Substitutions in a minibinder against a bacterial aldolase

The target is the bifunctional 4-hydroxy-2-oxoglutarate aldolase/2-dehydro-3-deoxy-phosphogluconate aldolase from an unclassified Candidatus Omnitrophota bacterium.

Target sequence: MDEALKFFEDQKIIAVIRASEHSDADAIAKALMDGGIKILEITPNVPQYTKLIESISKQDQVLIGFGSAIDGEQAHRAINAGARYESSHYTDKNVFTVCKNNNVIVIQGASTVNEAIEAYNLGVDLVKIYPANFLGEVPYVSRLRRSFPFLKLVPSGGVNLDNFLDYLKAGATACVVGRSLCDKALIRAHQWTEITERAKQFVQKLESLKVTR

The starting binder was a helical protein of 94 residues: GAEELRADTKEGQKDYAEFLERLIDEDYHRAMLKALSRIANDEDEIEAMAETGESPALQDLYAALESLGANLSDDDKELIRELVRTFAMFEVAQ

The two are predicted to dock like this:
């Protein structure tokens, strides 16, 4: 098994950083890492996102990726900055090819069963189920896993502190957490310590699951 | 108020799943996902979509679906608009 893929399987929580200012994105990344989050995702609409990727890529035991690249050149820029995975809400063959040629983990999105199978057949490493909160949530992930146990699923959309363990118990490999962790009101108020505390809550809840066997 | 928003949101989640099951063509699904992805990643656009029910991504989605061969009635466009707005409301509300 690929060591990077095992890292997703072990850490389970992928935090997406969305911010309109570089300084806010930088502060969010630090707050998340201080809270114990080990897998981070930056979208190219974050100003100077390649500088942020480069900075985070130097952190030991943290995996940084990029999300929602619109073409192969954007993917190349993120990879050259140090991104180790790509994540998107749909399947894009050009971005997939760039990532595979550069040994970067690929997480590409699907809503329907047919789309999930197509992503798997294309060769993505993980299939993102998006938007999960509109597709049947935990029961849908459970049903996909029962019918297609070879699919490695990553639900995204509406995943929060109250439901992420249920997704994992249903067989999801990892979960994408966005605004329920990186709350826009907290970002506007520059309450980075509160983002750290939320991150700790996710990590602590995950660790309690591992202890219960 | 907030109670009306929550009630509309729950109905919208159900309607979205039913709408996706009606879309047979995988290219239509992909166009929908591209629009949702664009909105999700733009903080100004997602707030405008949640508040007003309009955004450039929604208009581009209509155009993309029509270029793929869809014949969107005014009722079809209103359903899509309501689904995308409900998505945006969920994203903003946390």
């Amino acid at each position: 098994m690929d060591e990077a893929l095992k890292f997703f399987e072990d850490q389970k929580i992928i935090a997406v950083i969305r911010a309109s200012e570089h300084s806010d994105a930088d502060a969010i990344a630090k707050a998340l890492m201080d809270g114990g989050i080990k897998i981070l995702e930056i979208t190219p609409n974050v100003p100077q996102y390649t500088k942020l990727i480069e900075s985070i890529s130097k952190q030991d035991q943290v995996l940084i990726g990029f999300g929602s690249a619109i073409d192969g050149e954007q993917a190349h820029r993120a990879i050259n900055a140090g991104a180790r995975y790509e994540s998107s809400h749909y399947t894009d063959k050009n971005v997939f090819t760039v990532c595979k040629n550069n040994n970067v983990i690929v997480i590409q999105g699907a809503s329907t069963v047919n789309e999930a199978i197509e992503a798997y057949n294309l060769g993505v490493d993980l299939v993102k189920i998006y938007p999960a909160n509109f597709l049947g949530e935990v029961p849908y992930v459970s049903r996909l896993r029962r019918s297609f146990p070879f699919l490695k699923l990553v639900p995204s959309g509406g995943v929060n502190l109250d439901n992420f363990l249920d997704y994992l118990k249903a067989g999801a490999t990892a979960c994408v957490v966005g605004r329920s962790l990186c709350d826009k009101a907290l970002i506007r108020a520059h309450q980075w310590t509160e983002i750290t505390e939320r991150a700790k809550q996710f990590v602590q809840k995950l660790e309690s699951l591992k202890v219960t066997r | 108020g907030a109670e009306e928003l929550r009630a509309d949101t729950k109905e919208g989640q159900k309607d979205y799943a039913e709408f996706l099951e009606r879309l047979i063509d995988e290219d239509y699904h992909r166009a929908m996902l591209k629009a949702l992805s664009r909105i999700a990643n733009d903080e100004d656009e997602i707030e405008a979509m949640a508040e007003t029910g309009e955004s450039p991504a929604l208009q581009d989605l209509y155009a993309a679906l029509e270029s793929l061969g869809a014949n969107l009635s005014d009722d079809d466009k209103e359903l899509i608009r309501e689904l995308v707005r409900t998505f945006a409301m969920f994203e903003v509300a946390q």

The site, formed by loops and short stretches of helix, included the target's aromatic Y90, Y130 and F134, basic R18, R179 and K184, and acidic E115 and E118. Each mutant was made from and compared with the best design so far, called the working design. All structures and effects on binding were computed, and none was tested experimentally.

After L to Q at position 33 and A to E at position 40, the binder was predicted to bind tighter. Both sat in helix 2. Q33 kept the leucine's contact with target Y90 and added hydrogen bonds to S111 and E115. E40 supplemented the alanine's backbone bonding with a salt bridge to target R18 and a hydrogen bond to Y130. Either could have helped by supplying polar partners, and both were carried forward.

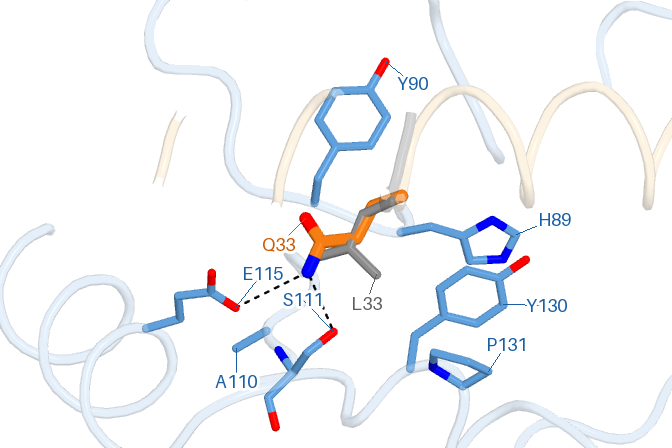
L to Q at position 33 near target Y90, S111 and E115, with the old side chain gray, the new one orange and target residues blue. Here and below, any dashes link polar atoms that lie close in one sampled model; a bond that most other predictions lack is treated as absent in the text.

The computed verdict on T to Y at position 86 with E to W at position 91 was much poorer binding. In helix 5, Y86 only grazed target F134, where threonine had rested, while W91 leaned on R179, which glutamate had just brushed. The large rings may have fitted badly, and the pair was dropped.

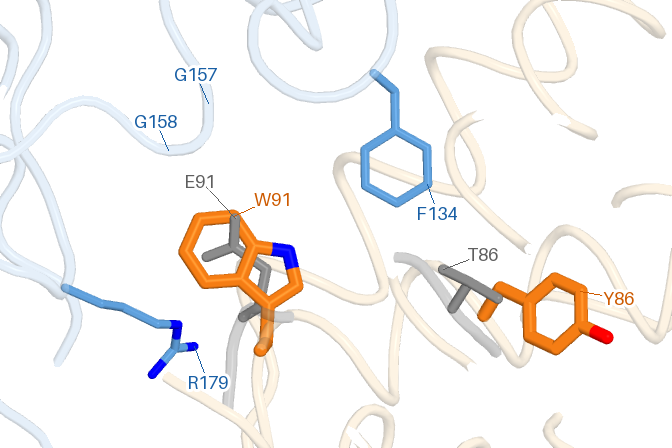
T to Y at position 86 and E to W at position 91, with target F134, G158 and R179.

With E to R at position 21 and K to E at position 34, the binder was expected to bind far worse. It could not be placed reliably on the target. E21 had made no lasting contact, whereas K34 had lain against target Y90, making that charge reversal the likelier culprit.

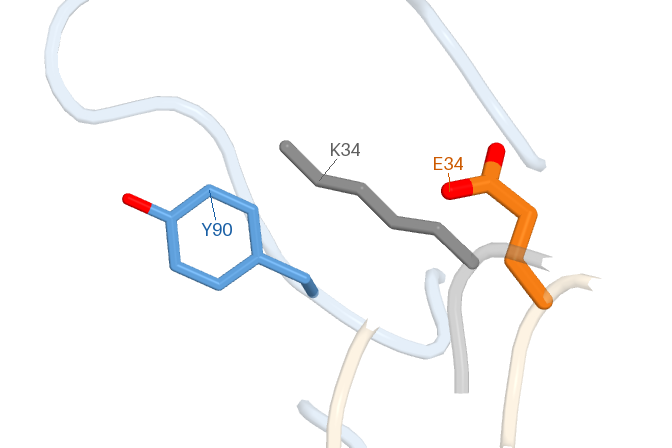
K to E at position 34 beside target Y90.

After L to K at position 20, predicted binding was far looser, with no dependable pose. This helix 1 leucine had only skimmed target S111 and L135, so lost contacts explained little. A charge in a partly buried spot may have been costly.

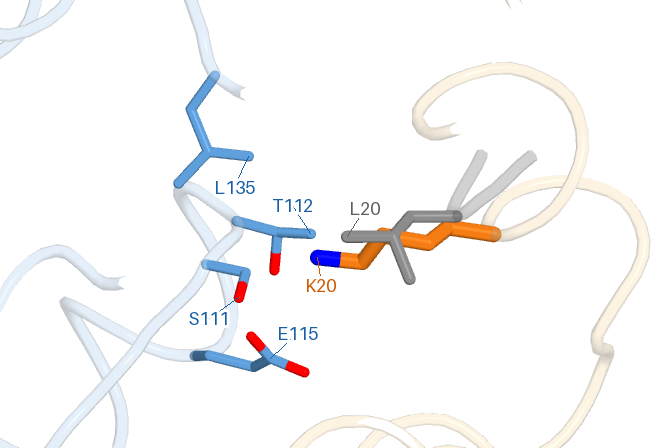
L to K at position 20 among target S111, T112, E115 and L135.

For K to E at position 34 with D to S at position 42, the estimate was much poorer binding, again without a credible pose. D42, in the loop after helix 2, had grazed target N45. Suspicion returned to the lysine's lost contact with target Y90, though that substitution was never tested alone.

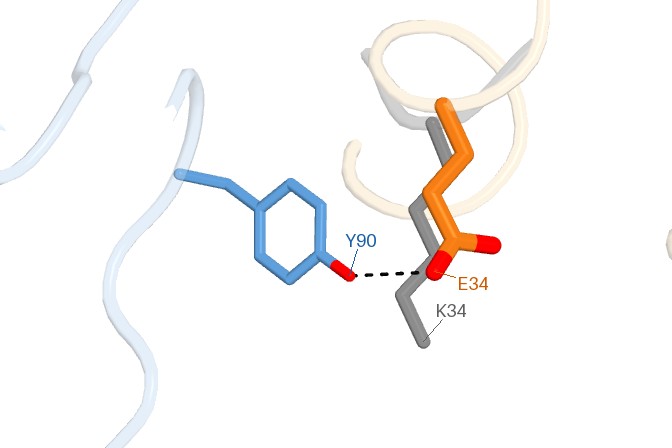
K to E at position 34, shown with target Y90.

With F to M at position 90, the binder was modeled to bind worse. The helix 5 phenylalanine had rested against target N133, and methionine met F134 instead. A flexible chain was perhaps a poor replacement for a rigid ring, and phenylalanine stayed.

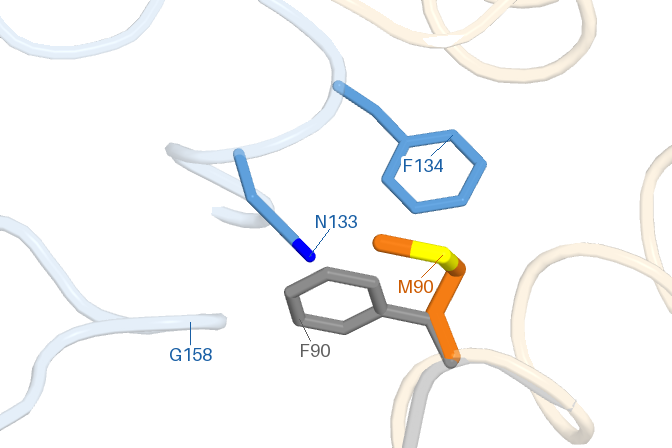
F to M at position 90 near target N133, F134 and G158.

After N to M at position 41 and E to A at position 91, the binder was predicted to bind far more loosely. No reliable pose emerged. N41 had hydrogen-bonded to target R18 and S68, which methionine could hardly reproduce, while E91 had only brushed G158 and R179. The asparagine seemed the greater loss.

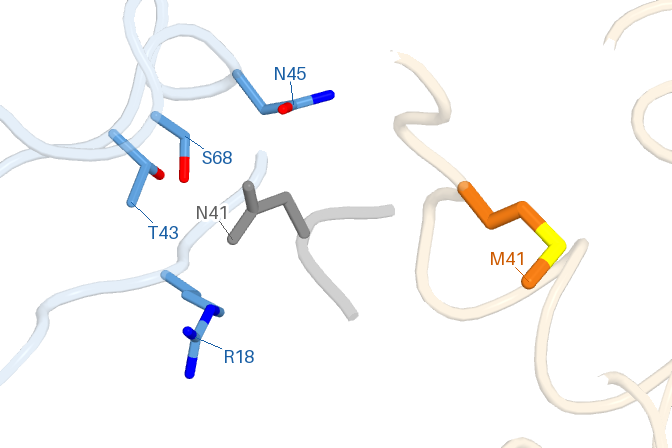
N to M at position 41, laid onto the earlier pose, with target R18, T43, N45 and S68.

The computed result of Q to S at position 33 with V to A at position 92 was improved binding. Serine kept the hydrogen bond to target S111 but gave up glutamine's contacts with Y90 and E115. A92 just reached target K184, where valine had made no regular contact. A smaller polar residue may have let helix 2 settle better, although the effects were not separated. Both entered the working design.

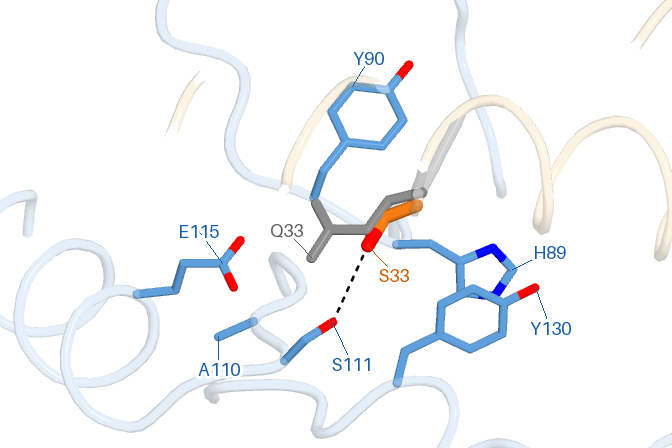
Q to S at position 33 among target Y90, S111, E115 and Y130.

With R to Y at position 30, the binder was expected to bind far worse. Arginine had lain along target Y90, hydrogen-bonded to T91 and formed a salt bridge with E118. Tyrosine retained only the Y90 contact, suggesting that the arginine's charged tip mattered.

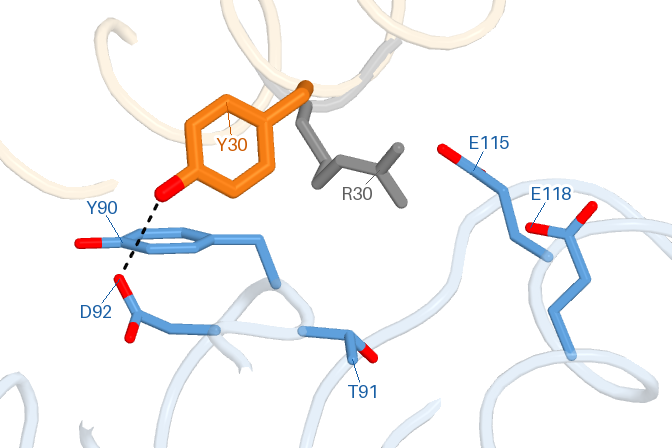
R to Y at position 30 with target Y90, T91 and E118.

After E to P at position 26 and R to E at position 30, predicted binding was looser. Proline removed an acid near target E118 but lost contact with N114. E30 still met target Y90, without arginine's bonds to T91 and E118. Any relief of repulsion at 26 was apparently outweighed, and neither was kept.

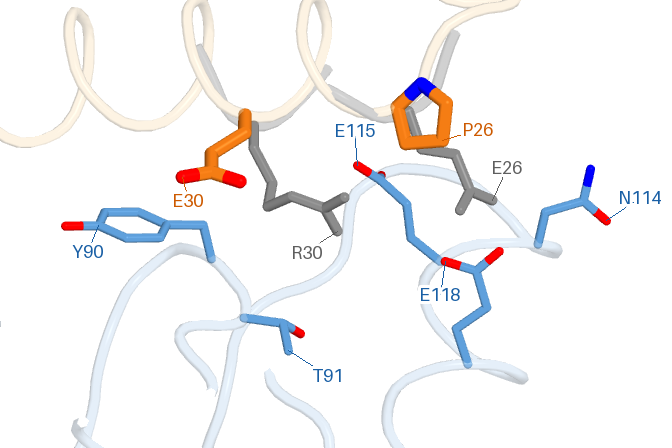
E to P at position 26 and R to E at position 30, with target Y90, N114 and E118.

For L to F at position 23, the estimate was greatly improved binding. Neither side chain, in the loop before helix 2, made sustained contact with the target. Helix 1 nevertheless gained contacts: binder T9 met target N133, Q13 hydrogen-bonded to E137, and Y16 to S111. Some contacts elsewhere were lost. The ring may have repositioned helix 1 from within the binder, and it joined the working design.

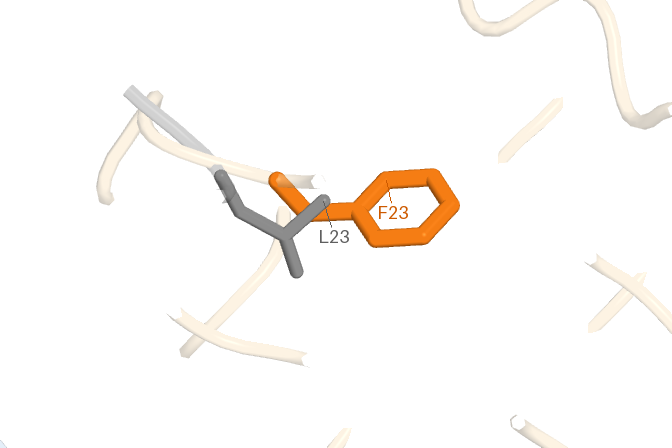
L to F at position 23, with no target residue close enough to draw.

With D to A at position 42, the binder was modeled to bind far worse. Only a glancing contact with target N45 disappeared locally, but binder S33 lost its bond to target S111, and binder L36 its hold on Y130. The aspartate may have shaped the loop that set helix 2 in place, and it was retained.

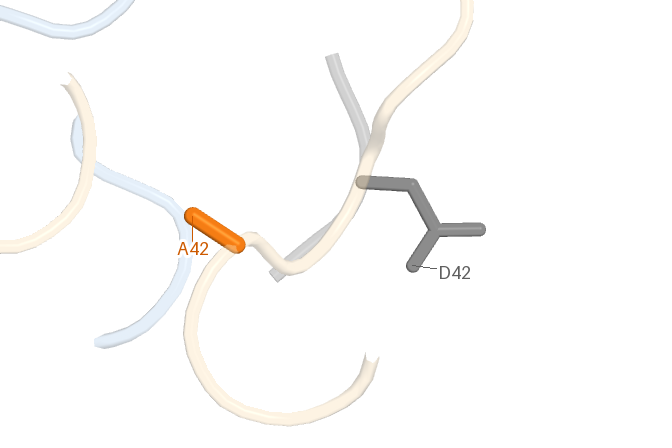
D to A at position 42, with the old binder laid onto the new pose and no target residue close enough to draw.

After I to Q at position 46, the binder was predicted to bind about as before. In helix 3, isoleucine had grazed target R179, and glutamine grazed both R179 and K184. This peripheral position seemed tolerant, and the working design was unchanged.

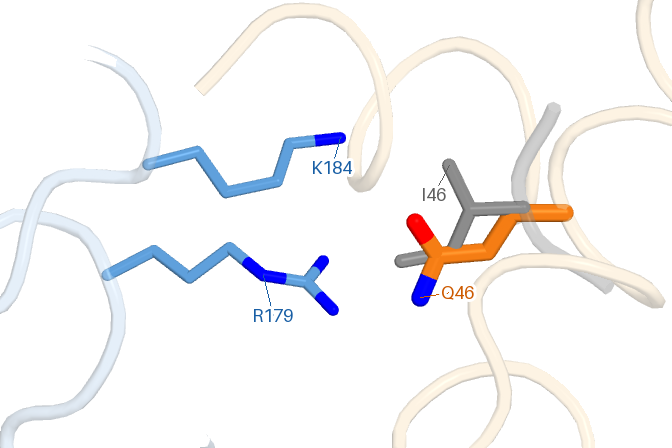
I to Q at position 46 near target R179 and K184.

The computed verdict on E to F at position 40 with Q to L at position 94 was much poorer binding. The binder found no convincing placement. Phenylalanine could not supply glutamate's salt bridge to target R18 or its hydrogen bond to Y130, a plausible cause, though replacing the terminal glutamine against R179 may also have contributed.

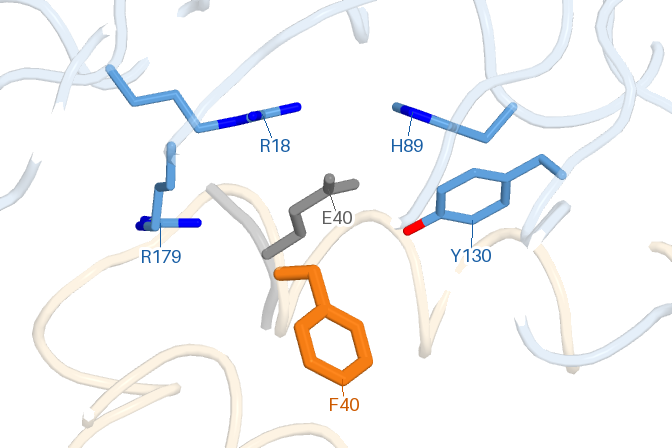
E to F at position 40, laid onto the earlier pose, with target R18, H89, Y130 and R179.

With N to R at position 41 and E to A at position 43, the binder was expected to bind worse. R41 still reached target T43 and S68 but lost the bond to R18, itself positive. A43 gave up salt bridges to target R179 and K184. Both made the binder more positive opposite a basic patch, which probably hurt.

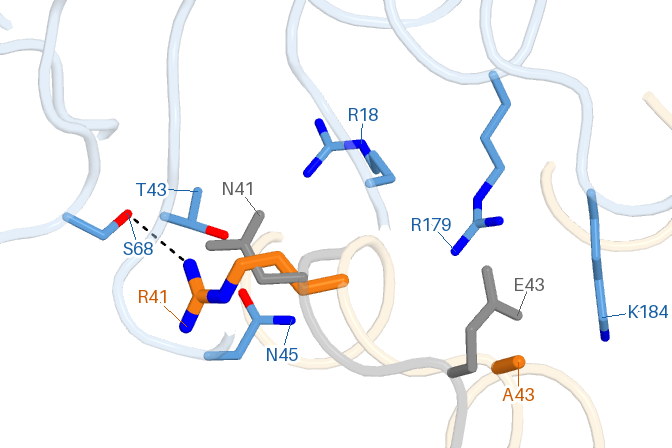
N to R at position 41 and E to A at position 43, with target R18, S68, R179 and K184.

After G to L at position 12 and F to Y at position 87, predicted binding was far looser. L12 pressed against target F134, which glycine had scarcely reached. Y87 kept phenylalanine's F134 contact, met P131 and hydrogen-bonded to Y130. Yet binder R30 lost its bridge to target E118, and binder S33 its bond to S111, so the added bulk may have shifted the interface.

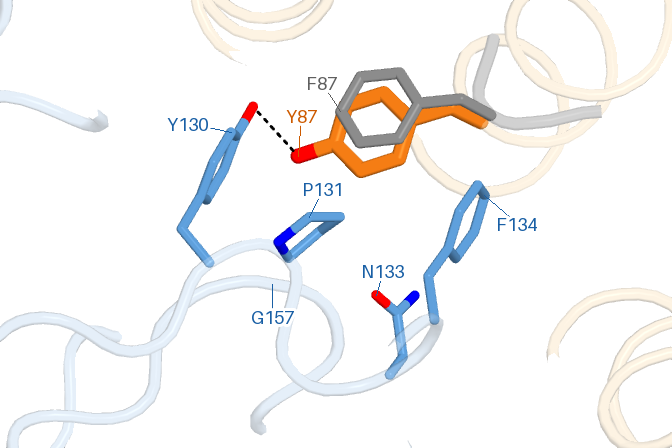
F to Y at position 87 among target Y130, P131 and F134.

For S to N at position 37 with D to Y at position 42, the estimate was much poorer binding, with no trustworthy pose. S37 had hydrogen-bonded to target S68 and H89, where asparagine may have been too large. The pair also removed binder D42 near target N45, whose replacement alone had already been costly, so serine's share remained uncertain.

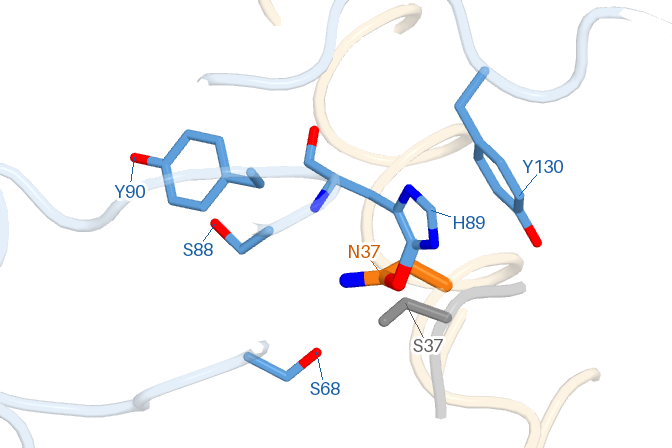
S to N at position 37 among target S68, H89 and Y130.

The best design overall was the mutant that introduced F23, which also carried S33, E40 and A92. It had a confidently modeled interface and was predicted to bind far better than the starting binder.

Final sequence: GAEELRADTKEGQKDYAEFLERFIDEDYHRAMSKALSRIENDEDEIEAMAETGESPALQDLYAALESLGANLSDDDKELIRELVRTFAMFEAAQ

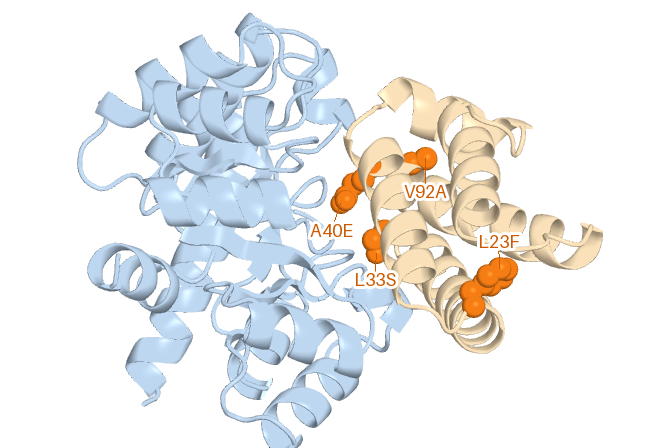
The final complex, with the target pale blue, the binder pale orange and side chains that differ from the start as orange spheres.

For this target, the predictions favored a largely polar helix 2 at the heart of the interface. That meant arginine at binder position 30 facing target T91 and E118, serines at 33 and 37 bonding to S111 and to S68 and H89, and lysine at 34 against Y90. Toward the basic patch, they favored glutamate at 40 and asparagine at 41 for target R18, and glutamate at 43 for R179 and K184. Much of this evidence came from paired substitutions, leaving individual contributions uncertain.

Binder Y16 and F87 provided aromatic contacts with target F134, and single substitutions supported leucine at 20, phenylalanine at 23 and 90, and aspartate at 42. Positions 23 and 42 mattered despite having little or no target contact. The predictions argued against lysine at 20, acids at 30 or 34, extra bulk around target F134, and hydrophobic or positive replacements for the residues facing the basic patch.